Designing a minibinder against an MSF1 domain-containing protein from Magnaporthaceae

Target sequence: MKVFSNTETFNYSWEEVSTANWLKYCPWNDKSTHVIAVDTLSRSIDEASGMLRTERLITCRQSAPEWVRKLLGASNSDNYVFEVSYVDPTSRTVTMVSQNLTWSNLINVQETVVYKPLNDHQTQFVQDAKITALCGGWQRIRNSIEDALVTRFRENAVKGREGFECVLAMSRRAFAEERARQVTMPQ

Starting binder, 66 residues: MNFIELAKEVIKLANELQEQGKKDPEDYAELQLFRSVVLEAAGKHEEGYKMLKKAKEEAKEEVKRQ

This is the structural model for those sequences.
């Protein structure tokens, strides 16, 4: 098992970050082009916690290196990821937990992302991913597969950060324009 | 209205929009519905409710357009 960890700070409020999180997969975000489709499967209240729970199926372009795919005997099919997200009003956090569905008998990839407020103007982003090769064969081969996937995770995190910053900036601009129109419209 | 009550309304409206083919995350109505949940969770109850009320009115107008 290999672990990727990343902590970042966004100079945006928790409300801004949480709202923009719903837009991170939009077509105009050119830094998330590996995502082909996002399908919301369900929305519900988690009775145990009182949180808003959302389930999504994410379809991604296969990002594993060709040598990994061939070594595992896997098809060139798209990669399917199951995501569960929570909005917690008590702790003021958004949490996302993701699990690969494609090749789940060969590789286990679990990602956890948390957005939480640092203060009124800043939000902390905490990302952890656990990658375990479950395939047969030698330990060195499993370690090499895990290392290659950690490297892919690191590369995608950089692009994802850049794309999300663009979403945040556009969202802030749009809401500022909306607020200005509301001030000039008497009711 | 508390977080749970507001979130249930958002779920209902978001599911209705999705059934009408409004699945894209960039759809303005769905974004405003989720923004109302986030505002309520942040303790901005009046802003959250106003946002929900506006999104409900927009959803009703969308249904009438046939």
């Amino acid at each position: 098992m290999k672990v990727f960890s990343n902590t970042e700070t966004f100079n945006y409020s928790w409300e801004e970050v949480s709202t923009a999180n719903w837009l991170k997969y939009c077509p105009w975000n050119d830094k998330s082009t590996h995502v082909i489709a996002v399908d919301t499967l369900s929305r519900s209240i988690d009775e145990a916690s009182g949180m808003l729970r959302t389930e999504r199926l994410i379809t991604c372009r296969q990002s594993a290196p060709e040598w990994v795919r061939k070594l595992l005997g896997a098809s060139n099919s798209d990669n399917y990821v199951f995501e569960v997200s929570y909005v917690d009003p008590t702790s003021r956090t958004v949490t996302m937990v993701s699990q690969n569905l494609t090749w789940s008998n060969l590789i286990n990839v679990q990602e956890t992302v948390v957005y939480k407020p640092l203060n009124d103007h800043q939000t902390q982003f905490v990302q952890d991913a656990k990658i375990t090769a479950l395939c047969g064969g030698w330990q060195r081969i499993r370690n090499s597969i895990e290392d290659a996937l950690v490297t892919r995770f690191r590369e995608n995190a950089v692009k994802g950060r850049e794309g999300f910053e663009c979403v945040l900036a556009m969202s802030r601009r749009a809401f500022a324009e909306e607020r200005a129109r509301q001030v000039t419209m008497p009711q | 209205m508390n977080f749970i009550e507001l979130a249930k309304e958002v779920i209902k409206l978001a599911n209705e929009l999705q059934e009408q083919g409004k699945k894209d995350p960039e759809d303005y109505a769905e974004l405003q519905l989720f923004r109302s949940v986030v505002l309520e969770a942040a303790g901005k109850h009046e802003e959250g409710y106003k946002m929900l009320k506006k999104a409900k009115e927009e959803a009703k107008e969308e249904v009438k357009r046939q």

The site has a helical side and a strand side. Binder helix 2 lies against target Trp14, Thr19, Trp22 and Leu23 on the helical side, while helix 1 crosses the target strand bearing Arg43 and Ile45. Target Glu15, Glu178 and Arg179 supply charges nearby. All structures and outcomes here come from computation, not laboratory measurement. Each trial modifies the parent sequence, meaning the best design so far.

Trial 1. What does L31F + F34Y + M51L do?

Result: Predicted binding is improved, and this becomes the parent sequence. Phe31 keeps leucine's contacts with target Thr19 and Leu23 and adds Trp22 and Phe175. Tyr34 stays against target Trp22, trades Thr19 and Val87 for Leu52, and hydrogen-bonds to Arg43. Leu51 makes no lasting target contact. Broader aromatic packing and the new hydroxyl plausibly help, though no replacement is isolated.

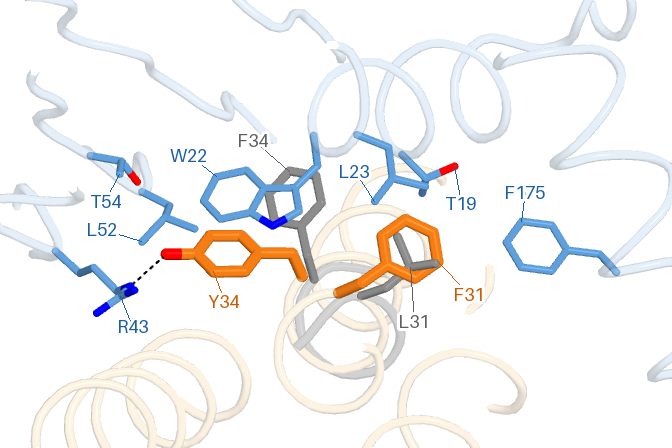
L31F and F34Y (old side chains gray, new orange) with target residues in blue, including Trp22, Arg43 and Phe175. Throughout, dashed lines are the polar contacts of just the one model drawn; some don't hold up in repeat predictions, and the text doesn't count them.

Trial 2. How does I4L + F31L + A42E fare?

Result: It ranks far worse. Leu4 packs against target Ile45 and Glu47, and Glu42 pairs with target Arg92, but Leu31 gives up target Thr19 and Phe175. That lost packing may matter, as may placing an acid beside target Glu15.

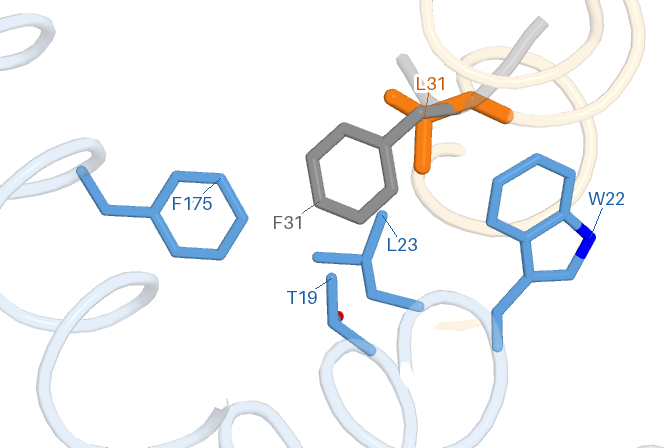
F31L with target Thr19, Trp22, Leu23 and Phe175.

Trial 3. What about K8N + E30T + Y34W?

Result: Predicted binding is reduced. Thr30 loses glutamate's salt bridge to target Arg43, and Trp34 touches that arginine without tyrosine's hydrogen bond. Position 8 remains marginal. Binder Asp24 picks up a salt bridge to the same arginine, apparently without making up the difference.

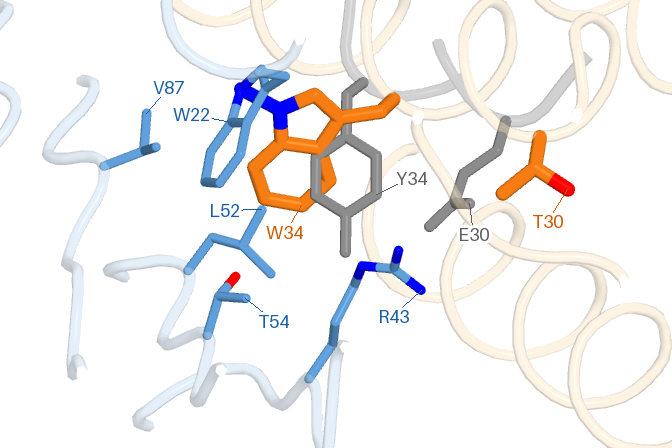
E30T and Y34W with target Trp22, Arg43 and Leu52.

Trial 4. What follows from E26R + Y34W + A41M?

Result: The variant is predicted to bind much worse. Trp34 sits toward target Ser18 and Val94 and lacks the hydrogen bond to Arg43. Met41 touches more of the target but loses a backbone hydrogen bond to its Arg92, while Arg26 adds target Cys26. The extra bulk may disturb how helix 2 sits.

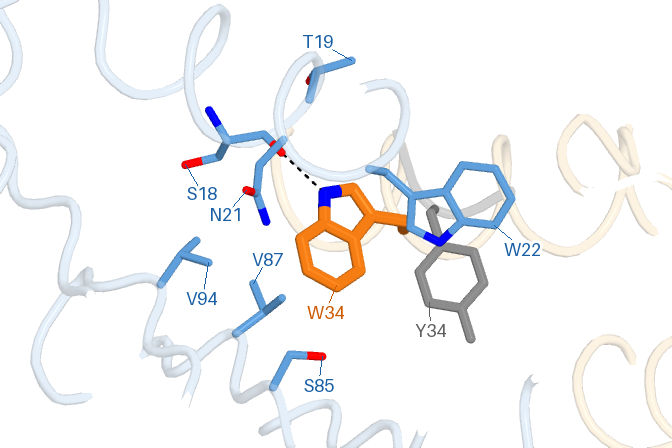
Y34W with target Ser18, Trp22, Val87 and Val94.

Trial 5. Does E47N, in binder helix 3, matter?

Result: It is predicted to be strongly deleterious, and the model cannot place the binder reliably. Binder Glu47 only grazes target Arg179 in the parent sequence, so direct contacts do not explain so large an effect.

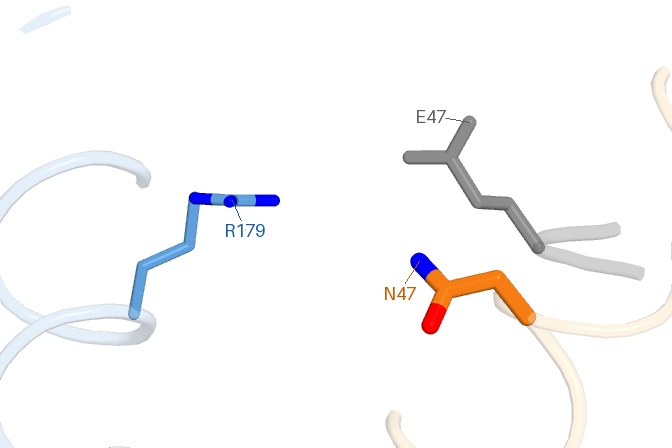
E47N overlaid on the parent's pose, near target Arg179.

Trial 6. What happens with E30D + K50R?

Result: The pair ranks better and is carried forward. Asp30 keeps the salt bridge to target Arg43 and hydrogen-bonds to target Trp22, where glutamate simply packed. Position 50, in helix 3, has no stable target contact before or after. The shorter acid may fit this spot better, but its effect cannot be separated from that of Arg50.

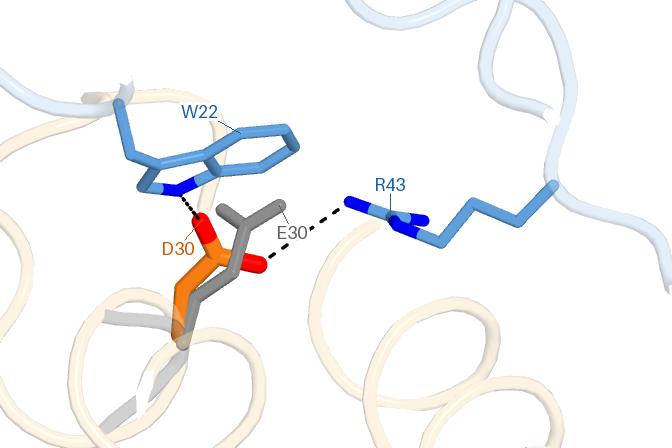
E30D with target Trp22 and Arg43.

Trial 7. How does A7D affect the design?

Result: The design is much less likely to bind, by the model, and no dependable complex emerges. Ala7, in helix 1, lightly brushes target Ile45. A charge may be costly in such a nonpolar setting.

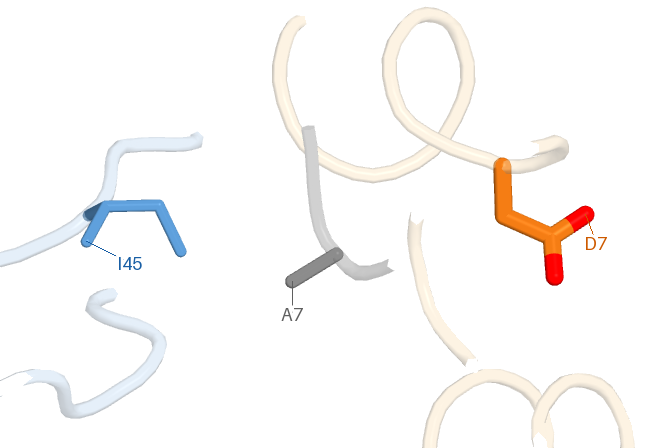
A7D overlaid on the parent's pose, near target Ile45.

Trial 8. And E47Q?

Result: It ranks worse. Gln47 skims target Gln182 instead of Arg179. Binder Arg50 gains a salt bridge to target Glu178, but binder Phe31 and Tyr34 both lose packing. Since both amides tried at position 47 rank below glutamate, its negative charge probably matters.

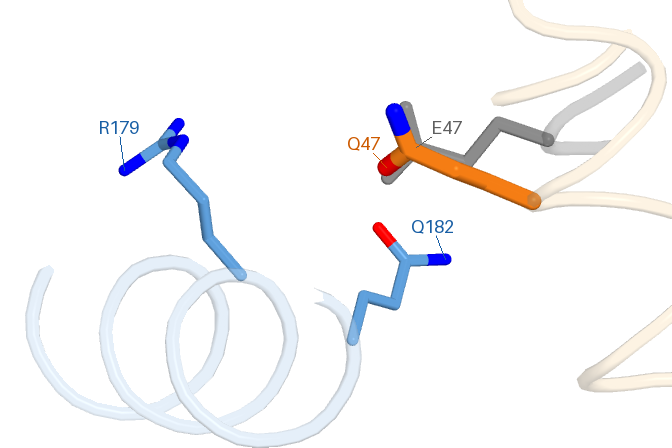
E47Q with target Arg179 and Gln182.

Trial 9. What is the effect of N15Y?

Result: It is predicted to be beneficial and joins the parent sequence. Where Asn15, in helix 1, offers a hydrogen bond to target Arg43, Tyr15 packs against target Ser42 and Arg43 and bonds to the arginine's backbone. The ring probably helps by covering the strand while keeping a polar link. Binder Ile4 and Lys8 also gain contacts with target Glu47, while binder Phe3 loses target Met51, Val87 and Pro89.

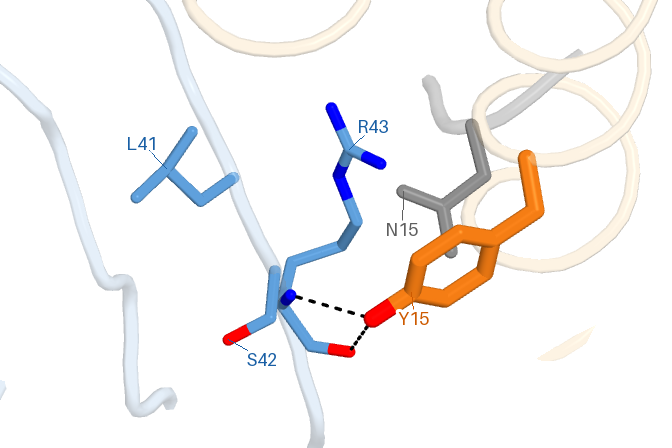
N15Y with target Leu41, Ser42 and Arg43.

Trial 10. How does K8R + Y34E + A41R compare?

Result: Predicted binding is greatly reduced. Arg8 keeps the salt bridge to target Glu47, and Arg41 bonds to the backbone of target Gly50. Glu34 pairs with target Arg43 but abandons target Ser18, Leu52 and Val87. The new polar contacts seem a poor substitute for a ring in this largely hydrophobic patch.

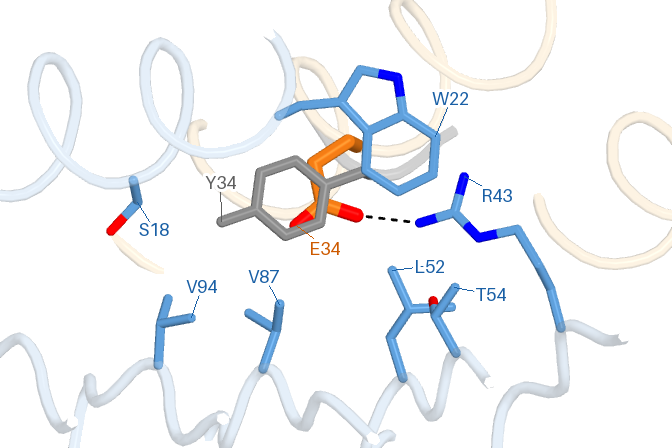
Y34E with target Ser18, Trp22, Arg43, Leu52 and Val87.

Trial 11. What comes of A14I + D27N?

Result: It ranks far worse, with an uncertain binding position. In the parent sequence, Ala14 rests against target Arg43, and the loop residue Asp27 hardly reaches target Trp22 and Thr40. Branched isoleucine may crowd the arginine, though the lost charge could also contribute.

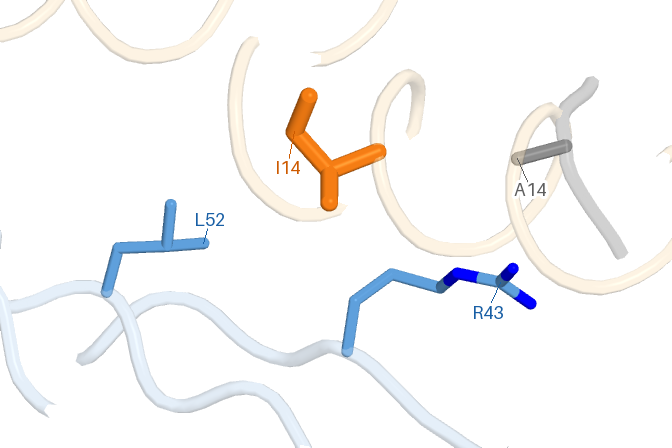
A14I overlaid on the parent's pose, near target Arg43 and Leu52.

Trial 12. Where does R35Y + A42Q lead?

Result: This pair is predicted to bind much worse. Tyr35 keeps target Phe175 and hydrogen-bonds to Glu15, but loses arginine's packing against target Thr19 and its salt bridge to Glu178. Gln42 adds a hydrogen bond to target Arg92. The missing charge pair is a plausible cause, as is added bulk at position 42.

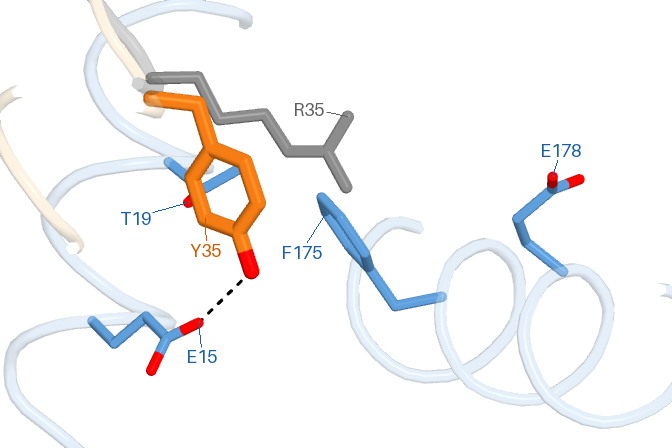
R35Y with target Glu15, Thr19, Phe175 and Glu178.

Trial 13. What does K8R + K44A change?

Result: Predicted binding is sharply reduced, and the model finds no convincing arrangement. The parent's Lys8 pairs with target Glu47, and its loop residue Lys44 with target Glu15. Arginine preserves the charge whereas alanine removes it, making K44A the likelier cause.

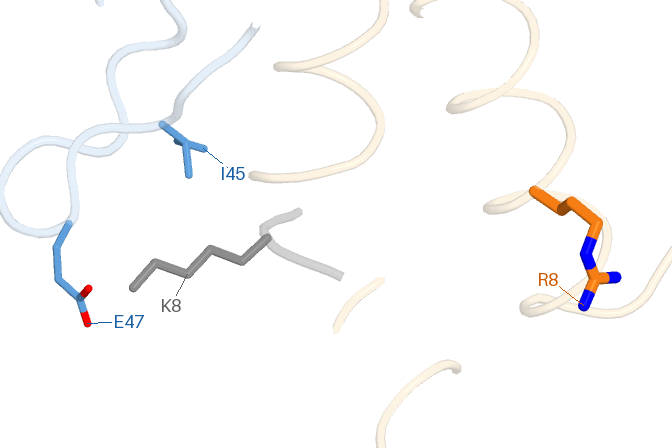
K8R overlaid on the parent's pose, near target Ile45 and Glu47.

Trial 14. How about I11K + D27Q?

Result: The combination is predicted to be strongly deleterious and yields no trustworthy pose. The parent's Ile11 lies along target Arg43, Ser44 and Ile45. Lysine could spoil that packing and repel the arginine, although a cost from D27Q cannot be excluded.

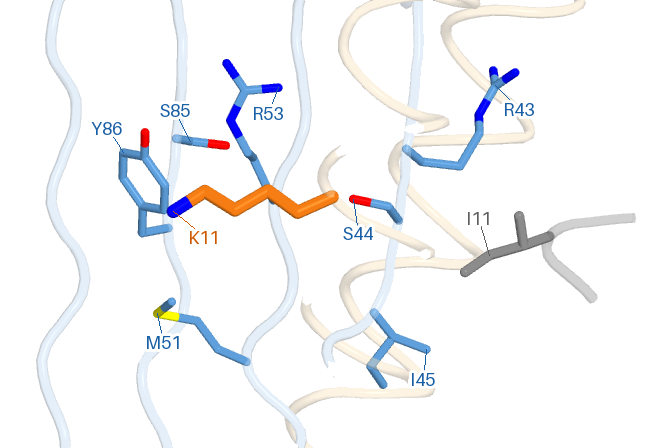
I11K overlaid on the parent's pose, near target Arg43, Ser44 and Ile45.

Trial 15. What does K44M do on its own?

Result: It ranks far worse, and the binder's placement is unresolved. Methionine has roughly lysine's reach but cannot form the salt bridge to target Glu15. Together with trial 13, this suggests that the positive charge is important.

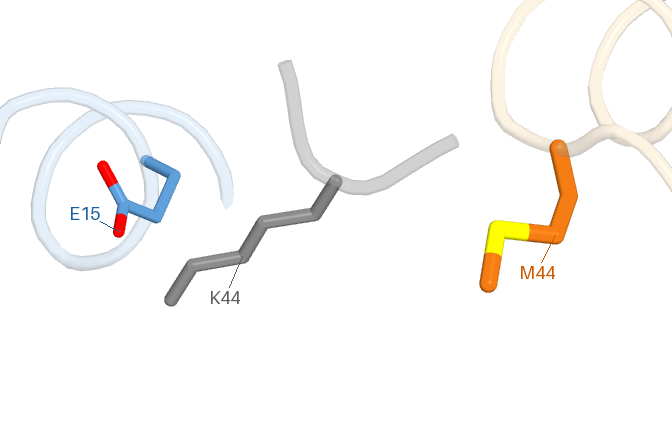
K44M overlaid on the parent's pose, near target Glu15.

Trial 16. How does Q18Y + F31T + V38L perform?

Result: By the model, it is far less likely to bind, and its pose is unreliable. In the parent sequence, Gln18 hydrogen-bonds to target Arg43, Phe31 covers target Thr19, Trp22 and Leu23, and Val38 nestles among target Trp14, Glu15, Ser18 and Val87. A lost bond, a lost ring or crowding could each be responsible.

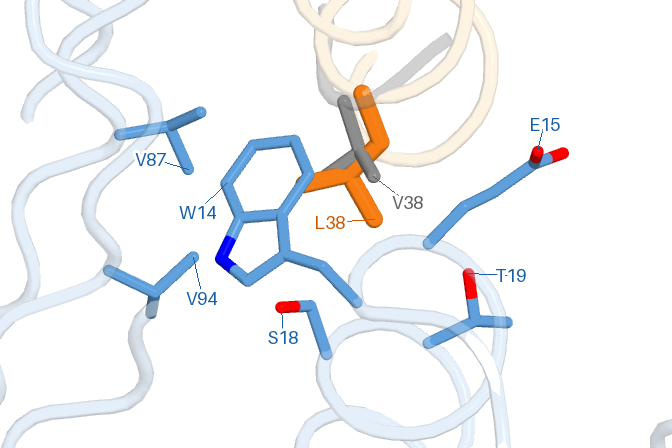
V38L with target Trp14, Glu15, Ser18 and Val87.

The best design overall comes from trial 9. It carries N15Y + E30D + L31F + F34Y + K50R + M51L, ranks far better than the start and has a confidently predicted interface.

Final sequence: MNFIELAKEVIKLAYELQEQGKKDPEDYADFQLYRSVVLEAAGKHEEGYRLLKKAKEEAKEEVKRQ

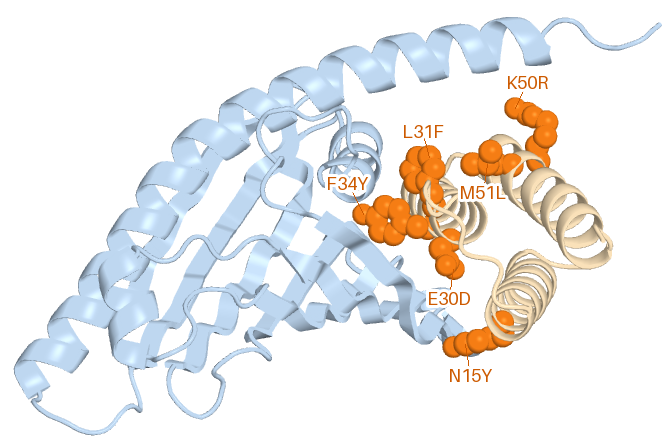
The final complex, with the target pale blue, the binder pale orange and side chains that differ from the start as orange spheres.

On binder helix 2, the predictions favor aromatic Phe31 and Tyr34 around target Trp22, followed by compact nonpolar Val37, Val38, Ala41 and Ala42. Around target Arg43, they favor a short acid at binder position 30, hydrophobic Ile11, small Ala14, polar Gln18 and Tyr15, the only gain shown by a single replacement. They also favor complementary charges, with binder Lys8, Arg35, Lys44 and Glu47 facing target Glu47, Glu178, Glu15 and Arg179, respectively.

The clearest changes to avoid, by the model, are neutralizing binder Lys44 or Glu47 and putting aspartate at position 7. Combined replacements argue more tentatively against shrinking Phe31, putting tryptophan or glutamate at 34, charging position 11, removing Arg35, or enlarging the alanines at 14, 41 and 42.